Sequence changes in a minibinder against a Microgenomates four helix bundle protein

The target is a four helix bundle protein from the Microgenomates group.

Target sequence: MLNQKFDITKRCFEFGCLIVSTISKIPKTPAGYAIANQVIRSGTSVGANVVEAQDASSKKEFIRSMTIALKEARETIYWLSIINQTKLLSLAEIEACLNESKQIRSILGAIVTNSKKNS

Starting binder sequence: MKYAKLFEDSSSKKEAVDIAKEFIEEEKGIDVSDYPDMQVVVLFLPLLKLEGVDDEEIEDLLKKYKRL

Structure prediction before any mutation:
């Protein structure tokens, strides 16, 4: 739904769903497990920090939580890019997750930048 | 389903998180022992959606958790 794309909290939540379903397809090897665990951790950390930002008691706390979310989105892109480059998943299997992670990073970047400008 | 109902009926954030951890670790095999509480919840709810819990119930569960 288009309205869900404008709600960053709901979008990051659905991104968590996308991560879990995508990572479940990774080969059951030591390298596969290691990278899957990293993506699940960094990817769910994005949503967790976005949710915590909504409960922030100050603008400074909001910016801090969103900045952490942005850092974790960058890490998630890194791990997804490794999955893609090493062909642990095919392009068809990883493309939606990788593209969405980049979109979330862009949105979070804009939020952080705008929040710092608007005092 | 069983874990969604248990989570919904929780009387504290600690109880809800413990229920979510049990589902994630025992049913899905993901080690979340060192995850912050909110991160456990953010993983739990997508996993419930994959089990067939609808979006409206998922949103209600998150709102319930935040009120505890």
């Amino acid at each position: 739904m288009l309205n869900q794309k404008f709600d960053i909290t709901k979008r990051c939540f659905e991104f968590g769903c996308l991560i879990v379903s995508t990572i479940s397809k990774i080969p059951k090897t030591p390298a596969g497990y290691a990278i899957a665990n990293q993506v699940i951790r960094s990817g769910t950390s994005v949503g967790a920090n976005v949710v915590e930002a909504q409960d922030a008691s100050s603008k400074k706390e909001f910016i801090r939580s969103m900045t952490i979310a942005l850092k974790e989105a960058r890490e998630t892109i890194y791990w997804l890019s490794i999955i893609n480059q090493t062909k642990l998943l095919s392009l068809a299997e990883i493309e939606a997750c990788l593209n969405e992670s980049k979109q979330i990073r862009s949105i979070l970047g804009a939020i952080v930048t705008n929040s710092k400008k608007n005092s | 389903m069983k874990y969604a109902k248990l989570f919904e009926d929780s009387s504290s954030k600690k109880e809800a998180v413990d229920i979510a951890k049990e589902f994630i670790e025992e049913e899905k095999g993901i080690d979340v022992s060192d995850y912050p509480d909110m991160q456990v919840v953010v993983l739990f709810l997508p996993l419930l959606k994959l089990e067939g819990v609808d979006d409206e119930e998922i949103e209600d569960l998150l709102k319930k958790y935040k009120r505890l």

All structures and binding outcomes are computed predictions, not measurements.

Trial 1. Lysine in place of binder Glu26 gives no departure from the parent sequence in predicted affinity. Neither side chain at this helix 2 position makes steady contact with the target, which probably explains why reversing the charge matters so little. The change is not kept.

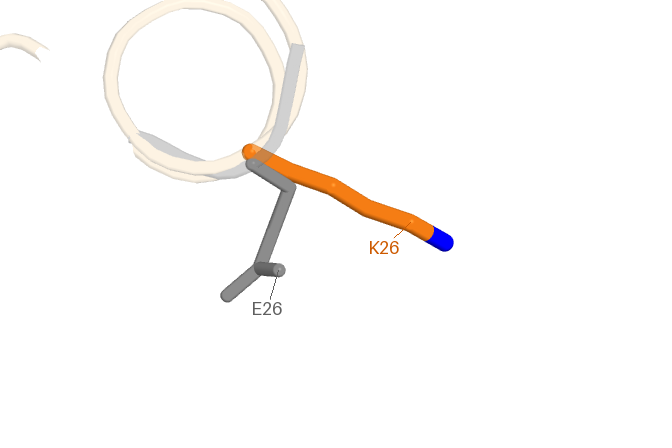
Lysine in place of Glu26, with no target residue near enough to draw; close-ups show old side chains in gray, new ones in orange and target residues in blue. In every panel, a dashed line is a polar contact in that particular model; the discussion ignores those that don't recur across predictions.

Trial 2. Isoleucine in place of binder Leu47, in helix 3, raises predicted affinity. Both isomers pack against target Val20, but binder Ile30 now also meets target Ile40, and binder Leu50 meets target Cys17. Branching nearer the backbone may let neighboring hydrophobic side chains settle more closely. This variant becomes the parent sequence.

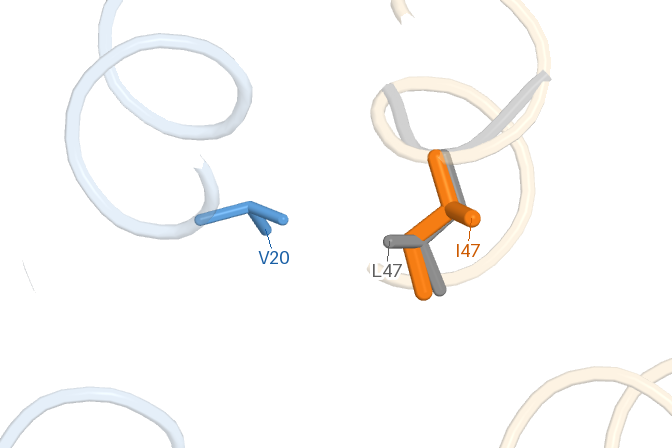
Isoleucine in place of Leu47, with target Val20.

Trial 3. Arginine in place of binder Tyr35 and phenylalanine in place of Pro46, applied together, yield a far looser predicted binder. In the parent, loop residue Tyr35 lies against target Arg41 and hydrogen-bonds to its backbone, while Pro46 in helix 3 rests on target Phe13, Gly16 and Cys17. The variant cannot be placed reliably on the target. Charge repulsion from Arg41 or crowding by the new ring could be responsible, but the two effects cannot be separated. Both changes are dropped.

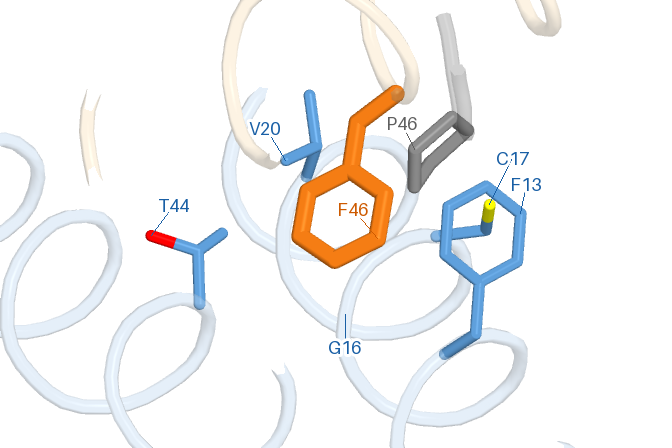
Phenylalanine in place of Pro46, with target Phe13, Gly16, Cys17, Val20 and Thr44.

Trial 4. With serine in place of binder Asp54, predicted binding stays about where it was. This loop position has no lasting target contact before or after, so its negative charge appears dispensable. Asp54 is retained.

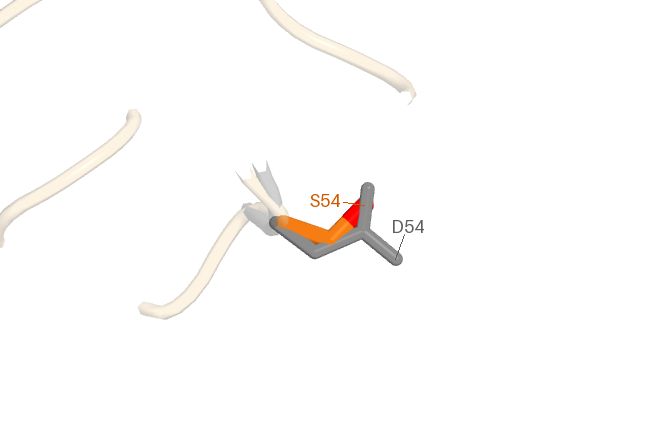
Serine in place of Asp54, with no target residue within drawing range.

Trial 5. Against the parent sequence, the variant with methionine in place of binder Leu43 loses heavily on predicted affinity. Leu43, in helix 3, packs against target Ile40 and Thr44, whereas methionine leaves the binding mode uncertain. Both are hydrophobic, so the site probably depends on shape, suiting branched leucine better than a longer, flexible chain. Leu43 stays.

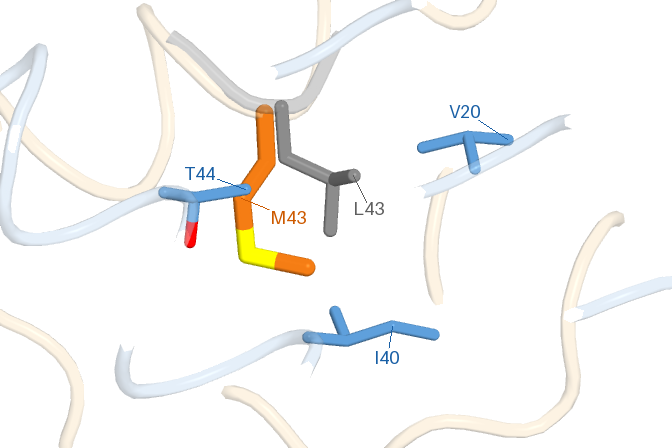
Methionine in place of Leu43, with target Val20, Ile40 and Thr44.

Trial 6. Glutamine in place of binder Leu45 brings no clear shift in predicted affinity. Either residue at this helix 3 position lies against target Phe13, suggesting that glutamine's methylene groups can stand in for leucine. Binder Val42 loses contact with target Thr44, and binder Leu50 with target Cys17, at no evident cost. The parent sequence is unchanged.

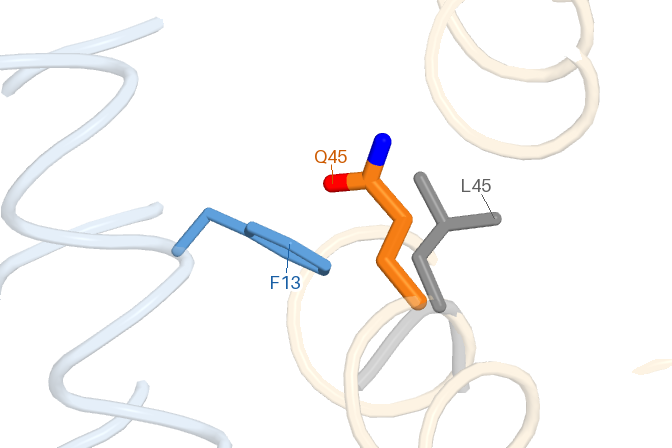
Glutamine in place of Leu45, with target Phe13.

Trial 7. Phenylalanine in place of binder Ile47, together with arginine in place of Lys49, raises predicted affinity. Both lie in helix 3, where the ring takes over the packing against target Val20. Arginine keeps lysine's contacts with target Phe13 and Cys17 and adds a salt bridge to target Glu14. Meanwhile, binder Asp55 comes near the like-charged Glu14, and binder Leu50 leaves target Cys17. The salt bridge is a plausible source of the gain, although neither change is tested alone. Both enter the parent sequence.

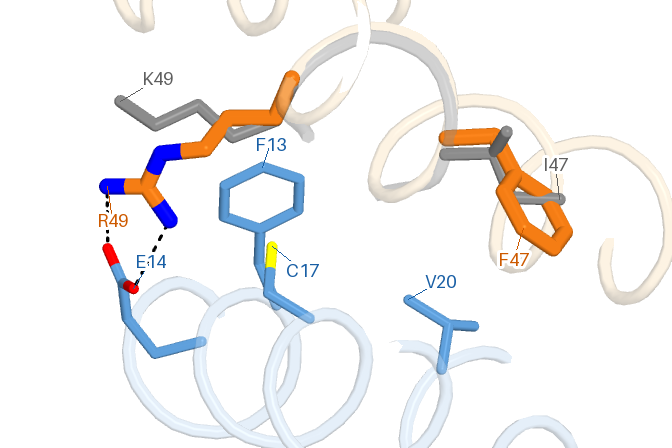
Phenylalanine in place of Ile47 and arginine in place of Lys49, with target Phe13, Glu14, Cys17 and Val20.

Trial 8. Phenylalanine in place of binder Gln39 yields a much looser binder in the prediction. From helix 3, Gln39 hydrogen-bonds to target Thr44 and the backbone of target Arg41, and packs against target Thr44, Ser45 and Ala48. No dependable binding mode emerges for the variant. A phenyl ring can form neither hydrogen bond and may be too bulky for this polar site. Gln39 is retained.

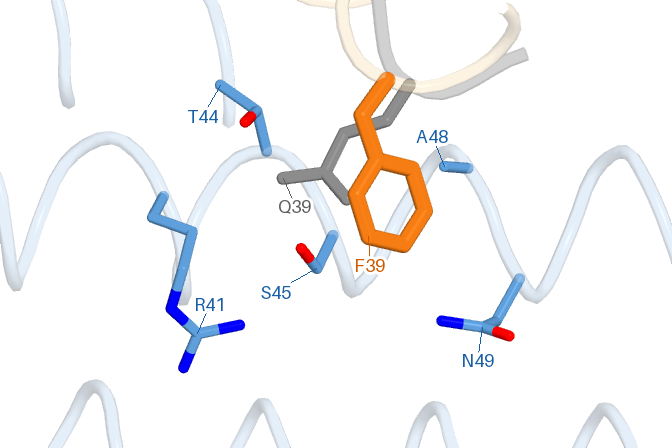
Phenylalanine in place of Gln39, with target Arg41, Thr44, Ser45, Ala48 and Asn49.

Trial 9. With phenylalanine in place of binder Pro36 and leucine in place of Lys66, predicted binding gets much worse. Loop residue Pro36 has no steady target contact, whereas the ring reaches target Ala48 and Glu52. In helix 4, Lys66 forms a salt bridge with target Asp55, but leucine only grazes target Val51. Binder Ile30, Val42 and Pro46 also lose contact with target Ile40, Gly47 and Gly16, respectively. The missing salt bridge, an altered loop or both may explain the decline. Neither change is kept.

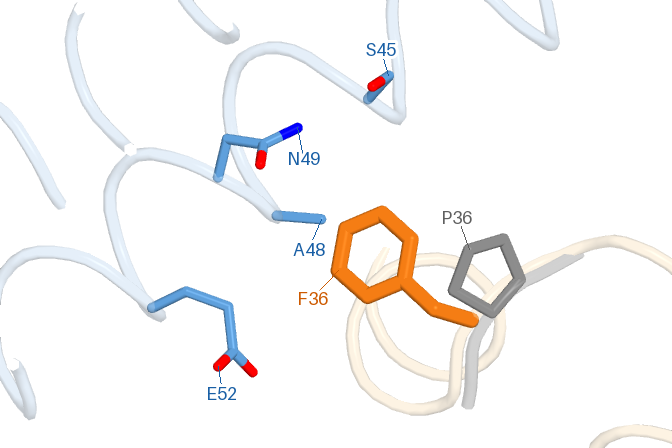
Phenylalanine in place of Pro36, with target Ser45, Ala48, Asn49 and Glu52.

Trial 10. The variant with leucine in place of binder Glu56 ties with the parent sequence on predicted affinity. Neither residue at this helix 4 position engages the target consistently, so the added hydrophobic surface presumably finds no partner. Glu56 stays.

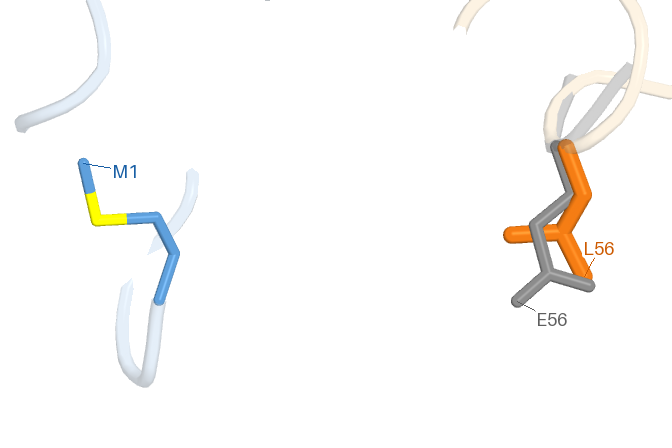
Leucine in place of Glu56, with target Met1.

Trial 11. Arginine in place of binder Glu59, in helix 4, produces no real departure in predicted affinity. Glutamate only brushes target Met1 and Leu2. Arginine brings a positive charge near target Lys10, and binder Asp55 loses its salt bridge to that lysine. These seemingly unfavorable shifts may count for little because water screens exposed charges. The change is not adopted.

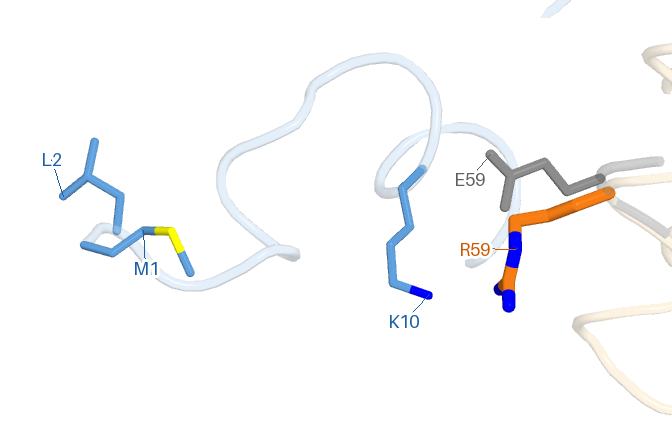
Arginine in place of Glu59, with target Met1, Leu2 and Lys10.

Trial 12. Isoleucine in place of binder Pro46 raises predicted affinity by a large margin. It preserves proline's contacts with target Phe13, Gly16, Cys17 and Val20 and also reaches target Thr44. Binder Ile30 loses contact with target Ile40, and binder Val42 with target Thr44 and Gly47. A branched aliphatic side chain may fill the space over Gly16 better, and replacing proline restores a backbone NH that could steady helix 3. This variant becomes the parent sequence.

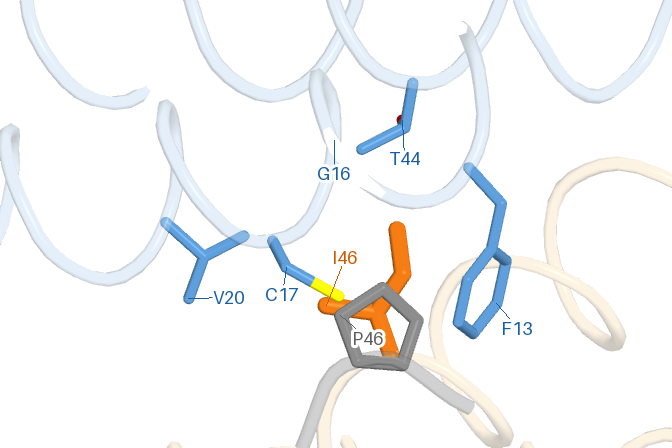
Isoleucine in place of Pro46, with target Phe13, Gly16, Cys17, Val20 and Thr44.

Trial 13. Methionine in place of binder Glu59 yields a binder predicted to be roughly equivalent to the parent sequence. Neither residue holds a target contact in this background. With acidic, basic and nonpolar side chains all tolerated, the position appears peripheral. Glu59 remains.

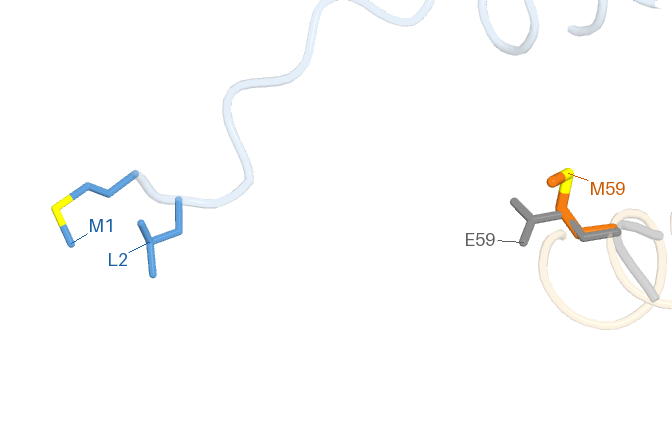
Methionine in place of Glu59, with target Met1 and Leu2.

Trial 14. With tryptophan in place of binder Asp55, in helix 4, predicted binding holds about level. Aspartate forms a salt bridge with target Lys10 but sits near the like-charged target Glu14. Tryptophan removes both interactions and packs against target Lys10 and Phe13, while binder Val42 gains contact with target Phe13 and binder Leu62 with target Val51. The gains and losses may cancel. The parent sequence keeps aspartate.

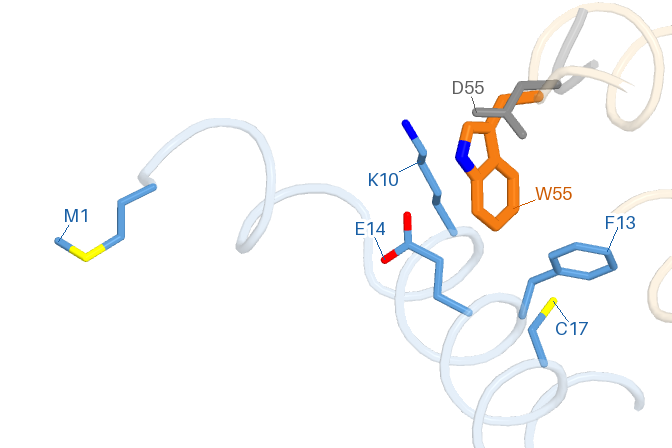
Tryptophan in place of Asp55, with target Met1, Lys10, Phe13, Glu14 and Cys17.

Trial 15. The variant with tyrosine in place of binder Val42 draws level with the parent sequence on predicted affinity. Valine, in helix 3, packs only against target Ala48. Tyrosine adds target Phe13, Thr44, Gly47 and Val51 and hydrogen-bonds to the target backbone at Cys12 and Phe13, while binder Met38 loses contact with target Ala48. The contacts do not explain why this broader footprint brings no gain. Val42 is retained.

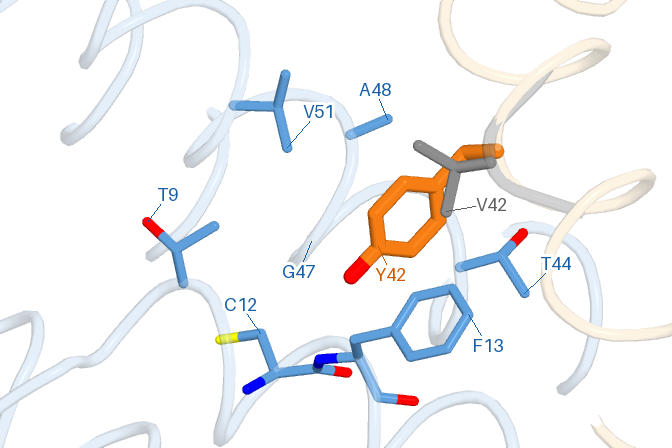
Tyrosine in place of Val42, with target Cys12, Phe13, Thr44, Gly47, Ala48 and Val51.

Trial 16. Valine in place of binder Ile46 shows no clear departure in predicted affinity. The shorter side chain still covers target Phe13, Gly16, Cys17 and Val20 but no longer reaches target Thr44, and binder Leu62 gains contact with target Val51. Isoleucine's advantage over proline therefore probably owes little to Thr44 and more to features shared with valine, such as beta-branching or the backbone NH. Ile46 stays.

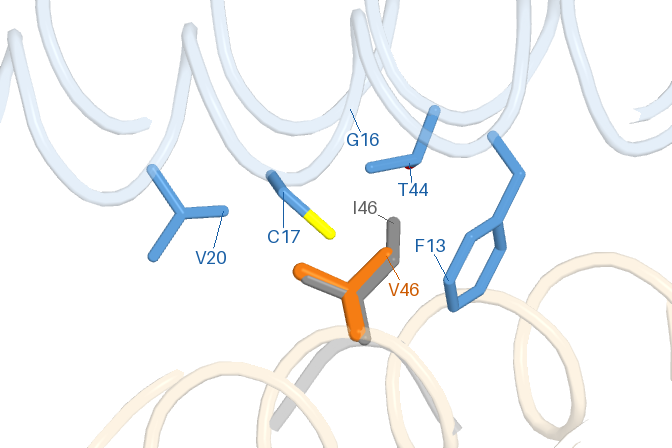
Valine in place of Ile46, with target Phe13, Gly16, Cys17, Val20 and Thr44.

Trial 17. Valine in place of binder Ile30 keeps predicted affinity essentially unchanged. From this loop position, isoleucine makes only glancing contact with target Ile40, whereas valine packs against it. The closer contact seems to add little, and the change is not carried forward.

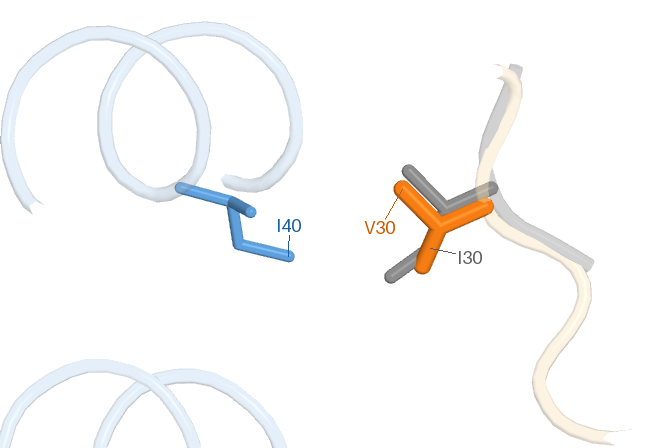
Valine in place of Ile30, with target Ile40.

Trial 18. Tyrosine in place of binder Phe47 yields a binder predicted to match the parent sequence. Both rings pack against target Val20, and the added hydroxyl forms no hydrogen bond with the target, which may explain its neutrality. Phe47 is retained.

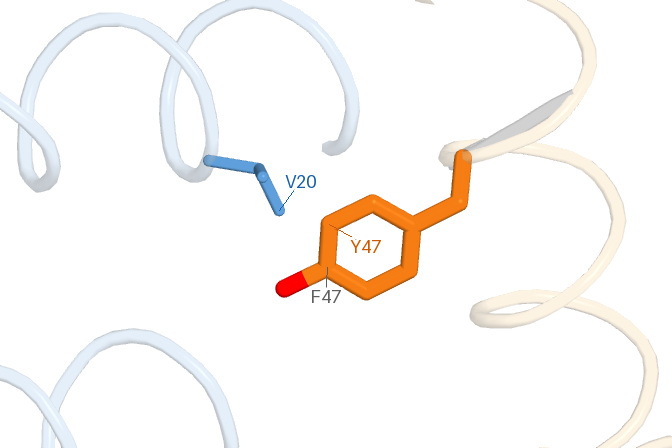
Tyrosine in place of Phe47, with target Val20.

The best design overall is the variant from trial 12, which differs from the start by Ile46, Phe47 and Arg49. It is predicted to bind far better than the starting design, and its interface is modelled with confidence.

Final binder sequence: MKYAKLFEDSSSKKEAVDIAKEFIEEEKGIDVSDYPDMQVVVLFLIFLRLEGVDDEEIEDLLKKYKRL

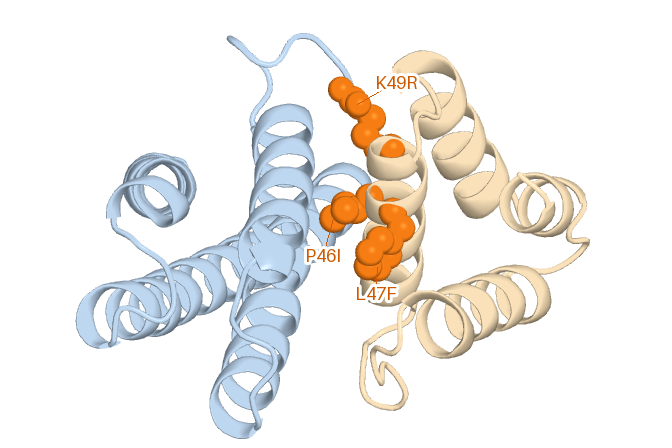
The final complex, with the target in pale blue, the binder in pale orange and side chains that differ from the start as orange spheres.

The predictions favor a binder whose helix 3 covers the hydrophobic patch formed by target Phe13, Gly16, Cys17 and Val20. Binder position 46 does best with isoleucine or valine. At position 47, beside target Val20, isoleucine is preferred to leucine, and phenylalanine and tyrosine are interchangeable alongside Arg49, which pairs with target Glu14. Further along the interface, the predictions favor keeping binder Leu43 against target Ile40, and binder Gln39 hydrogen-bonded to target Thr44 and the Arg41 backbone. Binder Tyr35 on target Arg41 and binder Lys66 paired with target Asp55 are also worth preserving, although each is replaced only alongside another change.

The predictions disfavor phenylalanine at binder position 39, methionine at 43, and the combinations of Arg35 with Phe46 and Phe36 with Leu66. Binder positions 26, 30, 42, 45, 54, 55, 56 and 59 tolerate the changes tried, and extra contacts alone do not ensure tighter predicted binding.